Fitting a minibinder to a strand and a helix

An exposed β-strand beside a helix poses a double chemical problem. The strand offers backbone groups that need precisely aligned hydrogen-bond partners, while the helix presents side chains that must be matched in shape and polarity. The target here, the ribosomal subunit interface protein from Pseudomonadota, offered such a site, with small alanines and a serine lying between negatively charged glutamates on the helix.

Target sequence: MKIQLNTDINSDATETMAAQVSATIEQALARFSDRVTRIEVHLSDENADKNGQKDQRCMLEARLEGRQPVTVTEHAATMEQAVQGAAQKMVRLLDSALGRVHDHREKTSGLPLSGTQPAQR

Starting 90-residue minibinder: ERRRGYYVVERRYYEDEGGNRYELRGRYYPRENRLRVILYYDEGRERTYNFRIRPRGRTSPRELARRLRRRFRRMFRILIRRIEERRRRQ

Predicted starting complex, target first:
Amino acid sequence: MKIQLNTDINSDATETMAAQVSATIEQALARFSDRVTRIEVHLSDENADKNGQKDQRCMLEARLEGRQPVTVTEHAATMEQAVQGAAQKMVRLLDSALGRVHDHREKTSGLPLSGTQPAQR
Amino acid sequence: ERRRGYYVVERRYYEDEGGNRYELRGRYYPRENRLRVILYYDEGRERTYNFRIRPRGRTSPRELARRLRRRFRRMFRILIRRIEERRRRQ
């Protein structure tokens, strides 16, 4: 699983934040590493002081084998909160999208049925 | 002719106490004002960090190169420190 982090934030702490965020995402999504080929992370500071609120944004895009990418976005007062929230959203989304145990019957089969089908019905 | 969409900033290697090898490469893409730092580890795994670094005013090529190397080396120190901290936890 490859991780690509993109940020236009440019402060003295940017490199430290980038390393920390990358590690947080890798840890949170590690159990999907055999199905997810790449995670793209986009970090931005959308606006401070619009209403006295900080609006940190984290967007994650997960690229899956054989499926379309999935994307989540989270806004929060701190980048740490935005990243954590986005990671949790992605976990829930990947669990749903890759939940192979929740419905097994015939869903995969378009084809094999051609093989001497079980002949019932 | 040959495509050179980026400038090579620096390359560094590190080996931890467990013998795991790490390589960090820095590339600068002038059209995008982007410093790309690429960490290679664990038999072909990689992490990529893209930072936007715009030249200010009349920044000379030498000044820009110096800034890019400084940012690259900072990233390198941070990554090495995190690798070492993770080792102590084990």
């Amino acid at each position: 699983m490859k991780i690509q982090l993109n940020t236009d934030i440019n402060s003295d702490a940017t490199e430290t934040m980038a390393a920390q965020v990358s590690a947080t995402i890798e840890q949170a999504l590690a159990r999907f590493s055999d199905r997810v080929t790449r995670i793209e992370v986009h970090l931005s500071d959308e606006n401070a002081d619009k209403n006295g609120q900080k609006d940190q944004r984290c967007m994650l895009e997960a690229r899956l084998e054989g499926r379309q990418p999935v994307t989540v976005t989270e806004h929060a007062a701190t980048m740490e909160q935005a990243v954590q929230g986005a990671a949790q959203k992605m976990v829930r989304l990947l669990d749903s999208a890759l939940g192979r145990v929740h419905d097994h019957r015939e869903k995969t089969s378009g084809l094999p049925l051609s093989g001497t089908q079980p002949a019932q019905r | 002719e040959r495509r050179r969409g980026y400038y090579v900033v620096e390359r560094r290697y590190y080996e931890d106490e467990g013998g795991n090898r790490y390589e960090l490469r820095g590339r600068y893409y002038p059209r995008e004002n982007r410093l790309r730092v690429i960490l290679y580890y664990d038999e072909g795994r990689e992490r990529t960090y893209n930072f936007r670094i715009r030249p200010r005013g009349r920044t000379s090529p030498r000044e820009l190169a110096r800034r890019l190397r400084r940012r690259f080396r900072r990233m390198f120190r941070i990554l090495i420190r995190r690798i070492e901290e993770r080792r102590r936890r084990q």

Every structure described here was computed, and every effect on binding came from calculation rather than experiment.

At the start, the binder's fourth strand paired with the target strand, the backbones of binder E46, T48 and N50 bonding to those of target I3, L5 and T7. Binder Y49 and F51 each spanned the target's strand and helix, while the binder's own helix lay against target E15, T16, A19 and Q20. Each step edited the working design, meaning the best design so far.

The first edit, L79→R in the binder helix, was predicted to impair binding severely. The leucine had only grazed target A19, yet the variant could not be placed reliably on the target. A long, charged side chain may have been hard to accommodate beside the alanine's nonpolar methyl group. Leucine stayed.

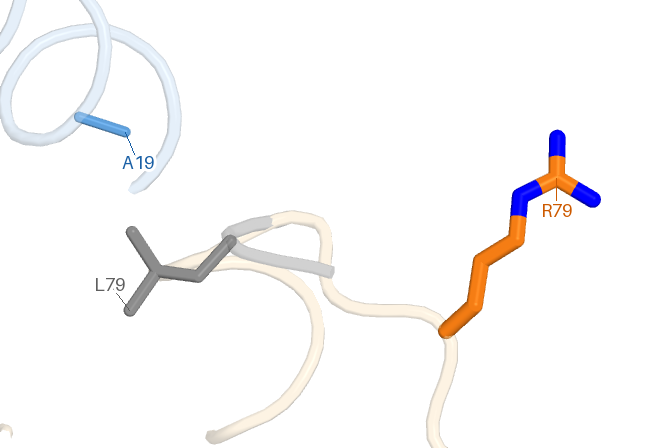
Binder edit L79→R near target A19, with the old side chain in gray, the new one in orange and the target in blue. In every panel, a dashed line is a polar contact in that particular model; the text goes by what most predictions agree on, which may be fewer bonds.

Consider next Y41→M in the binder's third strand, which tended to leave predicted binding alone. The tyrosine had formed a hydrogen bond with target E26, whereas methionine made no lasting contact. Binder R86 gained a salt bridge to the same glutamate, perhaps offsetting the loss. The edit was not kept.

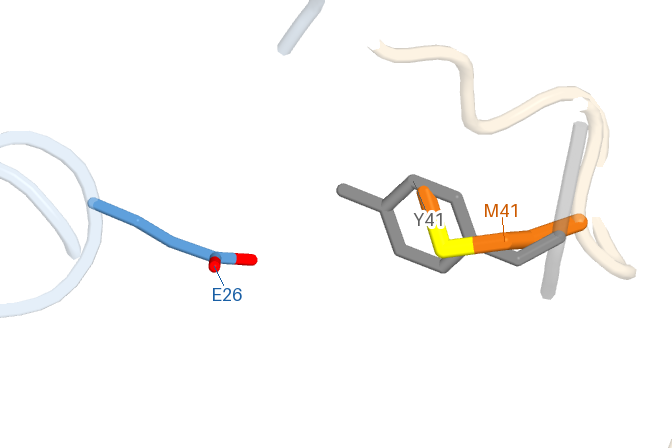
Binder edit Y41→M near target E26.

In silico, the E46→A variant's affinity declined sharply relative to the working design. The glutamate had rested against target K2 and shared a backbone hydrogen bond with target I3; with alanine, no dependable complex emerged. Since alanine can make the same backbone bond, the loss of an acidic side chain beside the lysine was a plausible cause. Glutamate was retained.

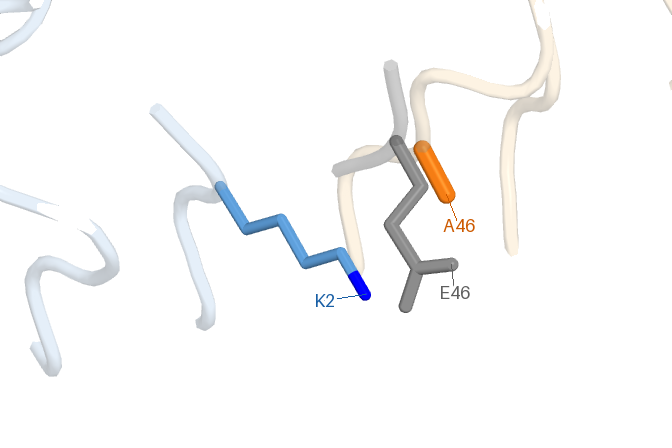
Binder edit E46→A near target K2.

Computationally, the binder carrying Y49→H bound less favorably than the working design. Like tyrosine, histidine touched target L5, A18 and S22 and hydrogen-bonded to the serine, although binder R71 lost its hydrogen bond to target N10. The local contacts did not explain the decline, but a smaller, more polar ring may have covered this largely nonpolar patch less well. The edit was dropped.

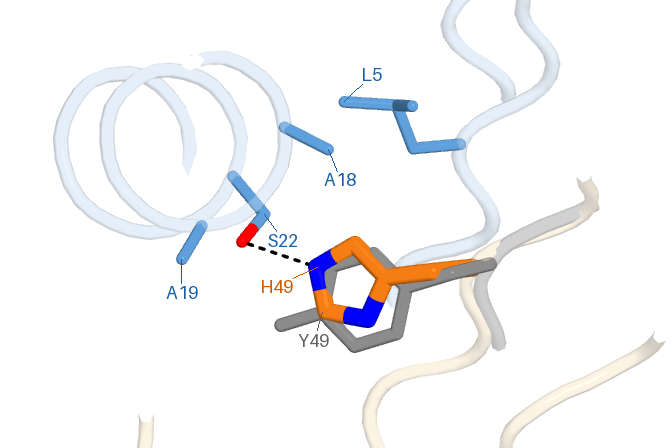
Binder edit Y49→H among target L5, A18, A19 and S22.

Predicted binding under F51→I was impaired. Phenylalanine had reached target T7, T14 and A18, but isoleucine reached only T14, and binder M75 lost touch with target A19. The shorter, branched side chain apparently could not bridge strand and helix as the ring had, and phenylalanine remained.

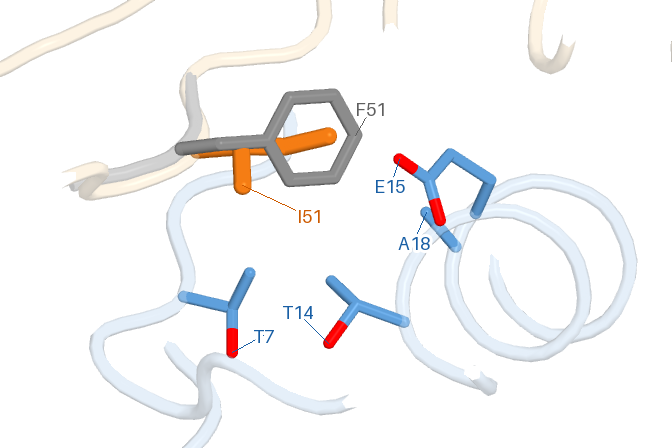
Binder edit F51→I among target T7, T14, E15 and A18.

Per the model, R74→E in the binder helix probably impaired recognition of the target. Glutamate still lay against target E15, but the arginine's salt bridge was gone, leaving like charges that presumably repelled each other. Hydrogen bonds from binder Y41 to target E26 and from binder Y49 to target S22 also disappeared. Arginine stayed.

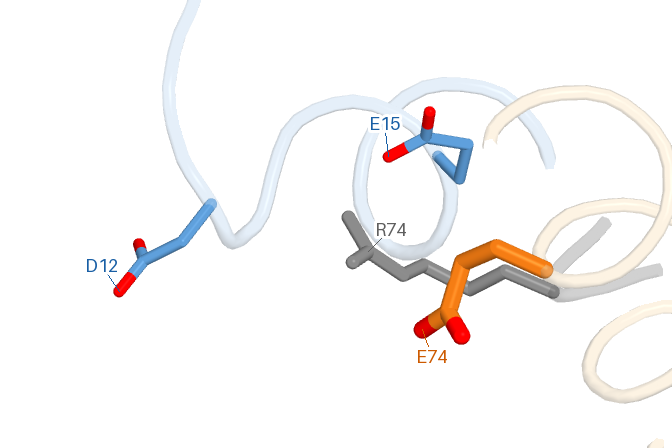
Binder edit R74→E near target D12 and E15.

R82→E, the same charge reversal two turns along the helix, was predicted to improve binding. Arginine had leaned on target A19 and Q20, whereas glutamate met target A23. Elsewhere, binder L79 settled against target A19, and salt bridges joined binder E46 to target K2 and binder R86 to target E26. The new glutamate made no salt bridge to the target itself, suggesting that it helped by allowing the binder to seat better. This variant became the working design.

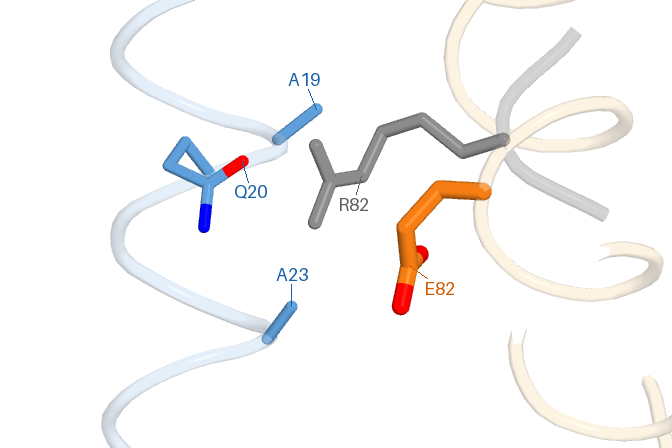
Binder edit R82→E among target A19, Q20 and A23.

Consider E82→L at the same position, which tended to leave computed binding unchanged. Leucine traded target A23 for A19 and Q20, while binder R74 and M75 lost their packing against target E15 and A19, respectively. Because a nonpolar residue served about as well as an acidic one, the preceding gain probably owed more to removing arginine than to adding a negative charge. Glutamate was carried forward.

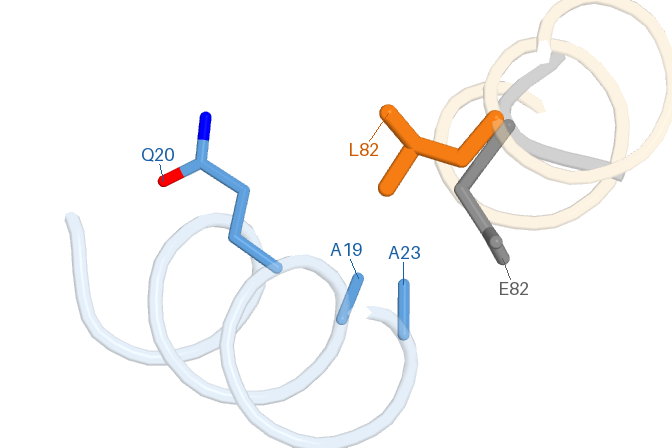
Binder edit E82→L among target A19, Q20 and A23.

In silico, the Y49→F variant's affinity fell below that of the working design. The ring still covered target L5, A18 and S22, but it lacked the hydroxyl that had bonded to the serine. Binder R47 also lost its hydrogen bond to that serine, and binder L79 and E82 came away from target A19 and A23. A new contact between binder F51 and target E15 apparently did not compensate, and tyrosine stayed.

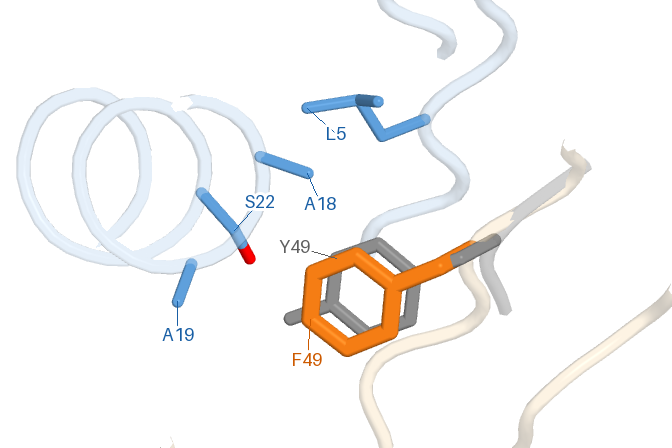
Binder edit Y49→F among target L5, A18, A19 and S22.

Computationally, the binder carrying both T48→I and Y49→F bound less well than the working design. Isoleucine preserved threonine's backbone bonds to target I3 and L5 and its contact with target Q4, but target S22 again lost its hydrogen bonds to binder positions 47 and 49. The result resembled that of Y49→F alone, though the isoleucine's own effect was not isolated. Neither edit was kept.

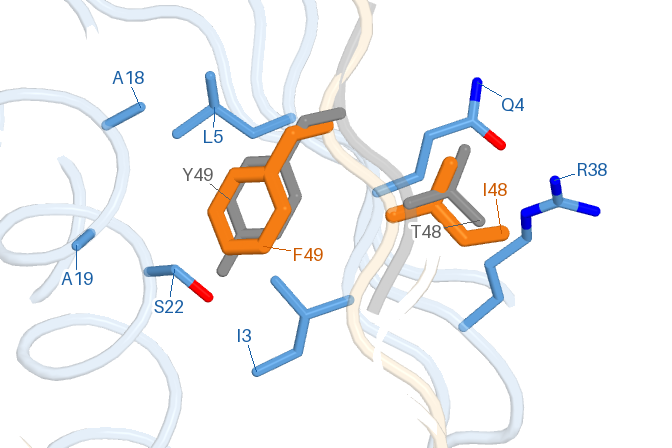
Binder edits T48→I and Y49→F with target I3, Q4, L5, A18, A19, S22 and R38.

Modelled binding under Y49→S was greatly impaired. Tyrosine had covered target L5, A18 and S22, whereas the serine variant found no convincing bound arrangement. Serine has a hydroxyl but no ring, so it probably could neither fill the space nor reach the tyrosine's hydrogen-bond partner. The edit was discarded.

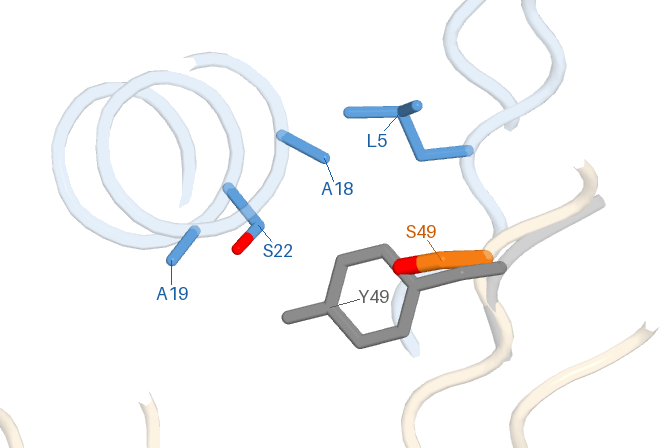
Binder edit Y49→S among target L5, A18, A19 and S22.

Per the model, F51→H together with M75→R probably impaired recognition severely. The phenylalanine had contacted target T7, T14 and A18, and the methionine target E15 and A19; the new complex was too uncertain for contacts to be assigned. Both edits put polar groups where nonpolar ones had packed, so either or both could have been responsible. The working design stood.

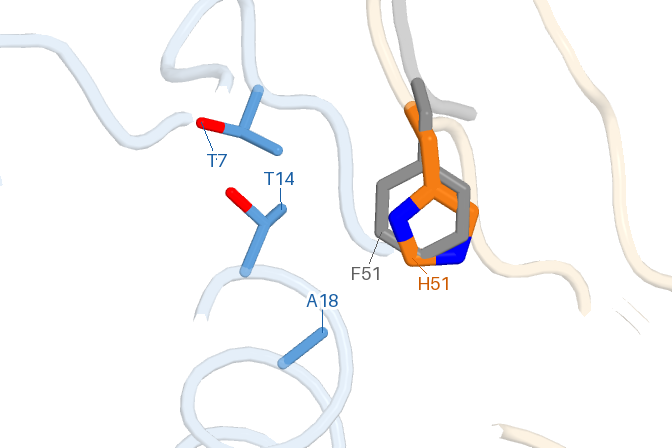
Binder edit F51→H among target T7, T14 and A18.

F51→E combined with I78→W was predicted to weaken binding by a large margin. Again the binder had no trustworthy placement. Glutamate brought a charge to the ring's site between target strand and helix, while tryptophan added bulk where isoleucine had met target E15 and T16. Buried charge and crowding were both plausible costs, but this step could not separate them. Both edits were dropped.

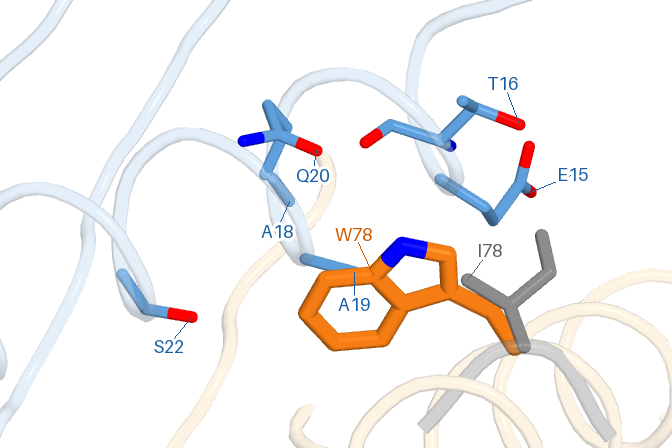
Binder edit I78→W with target E15, T16, A18, A19, Q20 and S22.

Consider E63→R in the binder helix, which tended to improve predicted binding. Neither residue made steady contact with the target, and the only contact changes were losses of packing, between binder R74 and target E15 and between binder M75 and target A19. The contacts therefore did not explain the gain, although longer-range attraction to the acidic site was one possibility. The edit joined R82→E in the working design.

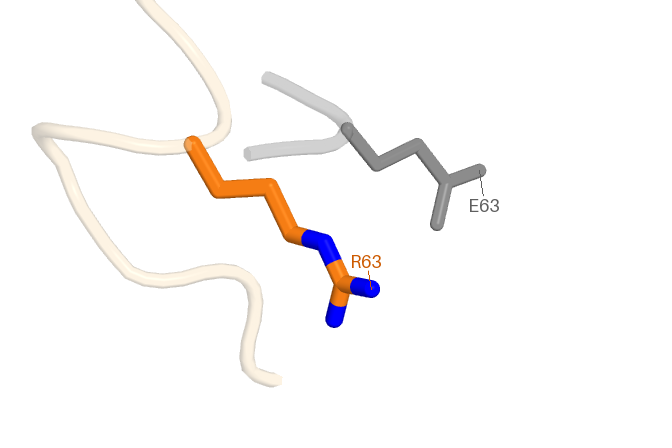
Binder edit E63→R, with no target residue close enough to be drawn.

In silico, when Y49→F was made in this new background, affinity was on par with the working design. The hydrogen bond from this position to target S22 vanished as before, and the ring's packing persisted. This time binder R47 kept its own bond to the serine and also packed against it, which may have made the hydroxyl dispensable. With nothing gained, tyrosine was retained.

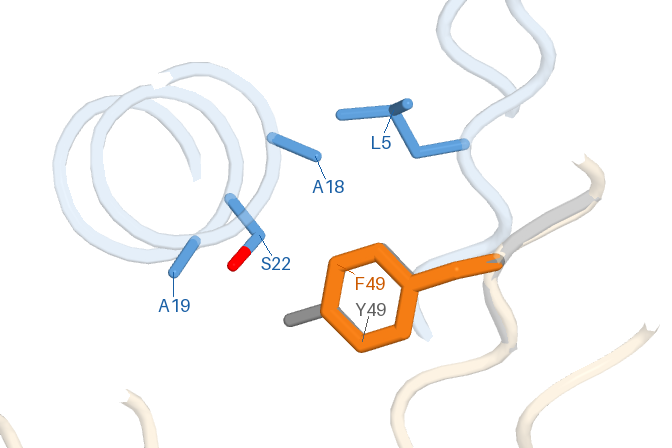
Binder edit Y49→F among target L5, A18, A19 and S22.

Computationally, the binder carrying M75→L and I78→A bound more favorably than the working design. Leucine kept methionine's contact with target E15, while alanine only brushed target E15, T16 and A19, giving up isoleucine's firmer hold on the first two. Binder Y41 and R47 gained packing against target E26 and S22, respectively, and binder R71 bonded to target N10, although binder R52 lost its salt bridge to target D8. A less bulky helix face may have let the surrounding residues fit better, but neither edit could be credited alone. Both entered the working design.

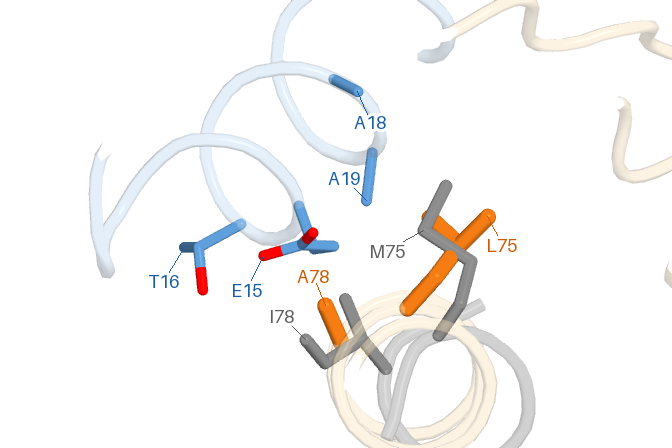
Binder edits M75→L and I78→A with target E15, T16, A18 and A19.

Predicted binding under Y49→F, applied to this updated design, was preserved. Phenylalanine covered target L5, A18 and S22 without bonding to the serine, and binder R71 lost its hydrogen bond to target N10. Binder R47 again held on to target S22, as it had when this edit was previously tolerated. The working design kept its tyrosine.

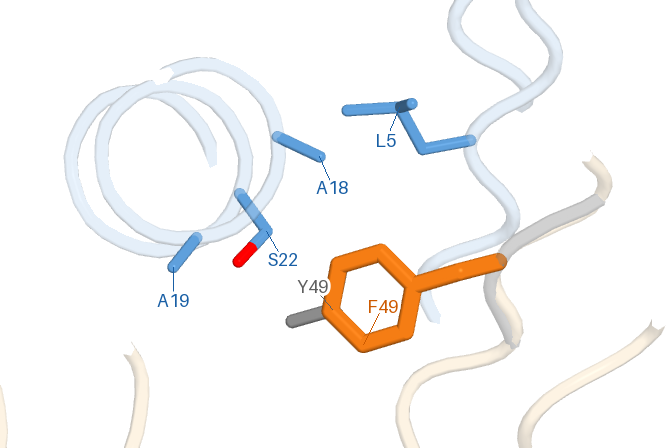
Binder edit Y49→F among target L5, A18, A19 and S22.

The best design overall thus carried E63→R, M75→L, I78→A and R82→E. It was predicted to bind far better than the starting design, and its interface was modelled with confidence.

Final sequence: ERRRGYYVVERRYYEDEGGNRYELRGRYYPRENRLRVILYYDEGRERTYNFRIRPRGRTSPRRLARRLRRRFRRLFRALIREIEERRRRQ

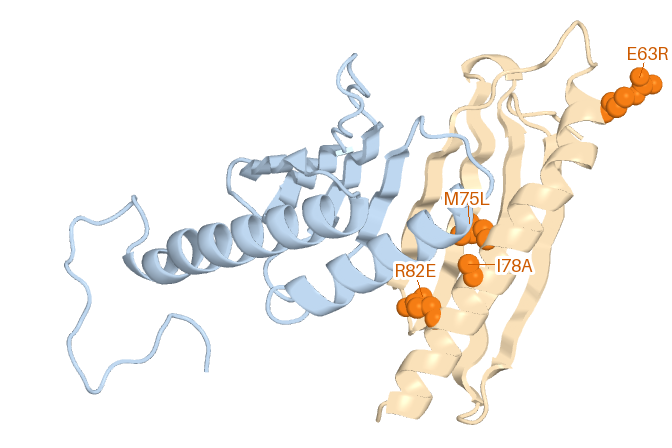
The whole final complex, with the target in pale blue, the binder in pale orange and side chains that differ from the start as orange spheres.

Taken together, the predictions favored a binder that paired its backbone with the target strand through positions 46, 48, 50 and 52 and laid aromatic rings between that strand and the target helix. Binder position 51 did best with phenylalanine. Position 49 was safest with tyrosine; phenylalanine served only in the later backgrounds, and histidine and serine fared poorly. Around these rings, the favored design matched charges, with binder E46 beside target K2, binder R71 and R74 at target E15, and binder R45 and R47 at target E26.

Along the binder helix, the predictions favored leucine at 79 against target A19, leucine at 75 together with alanine at 78, and glutamate or leucine at 82. Arginine at 63 was preferred despite lying outside the interface. The changes to avoid were shrinking either aromatic ring, trimming binder E46 to alanine, turning binder R74 acidic beside target E15, and placing arginine at binder position 79 or 82, against the alanine-rich face of the target helix.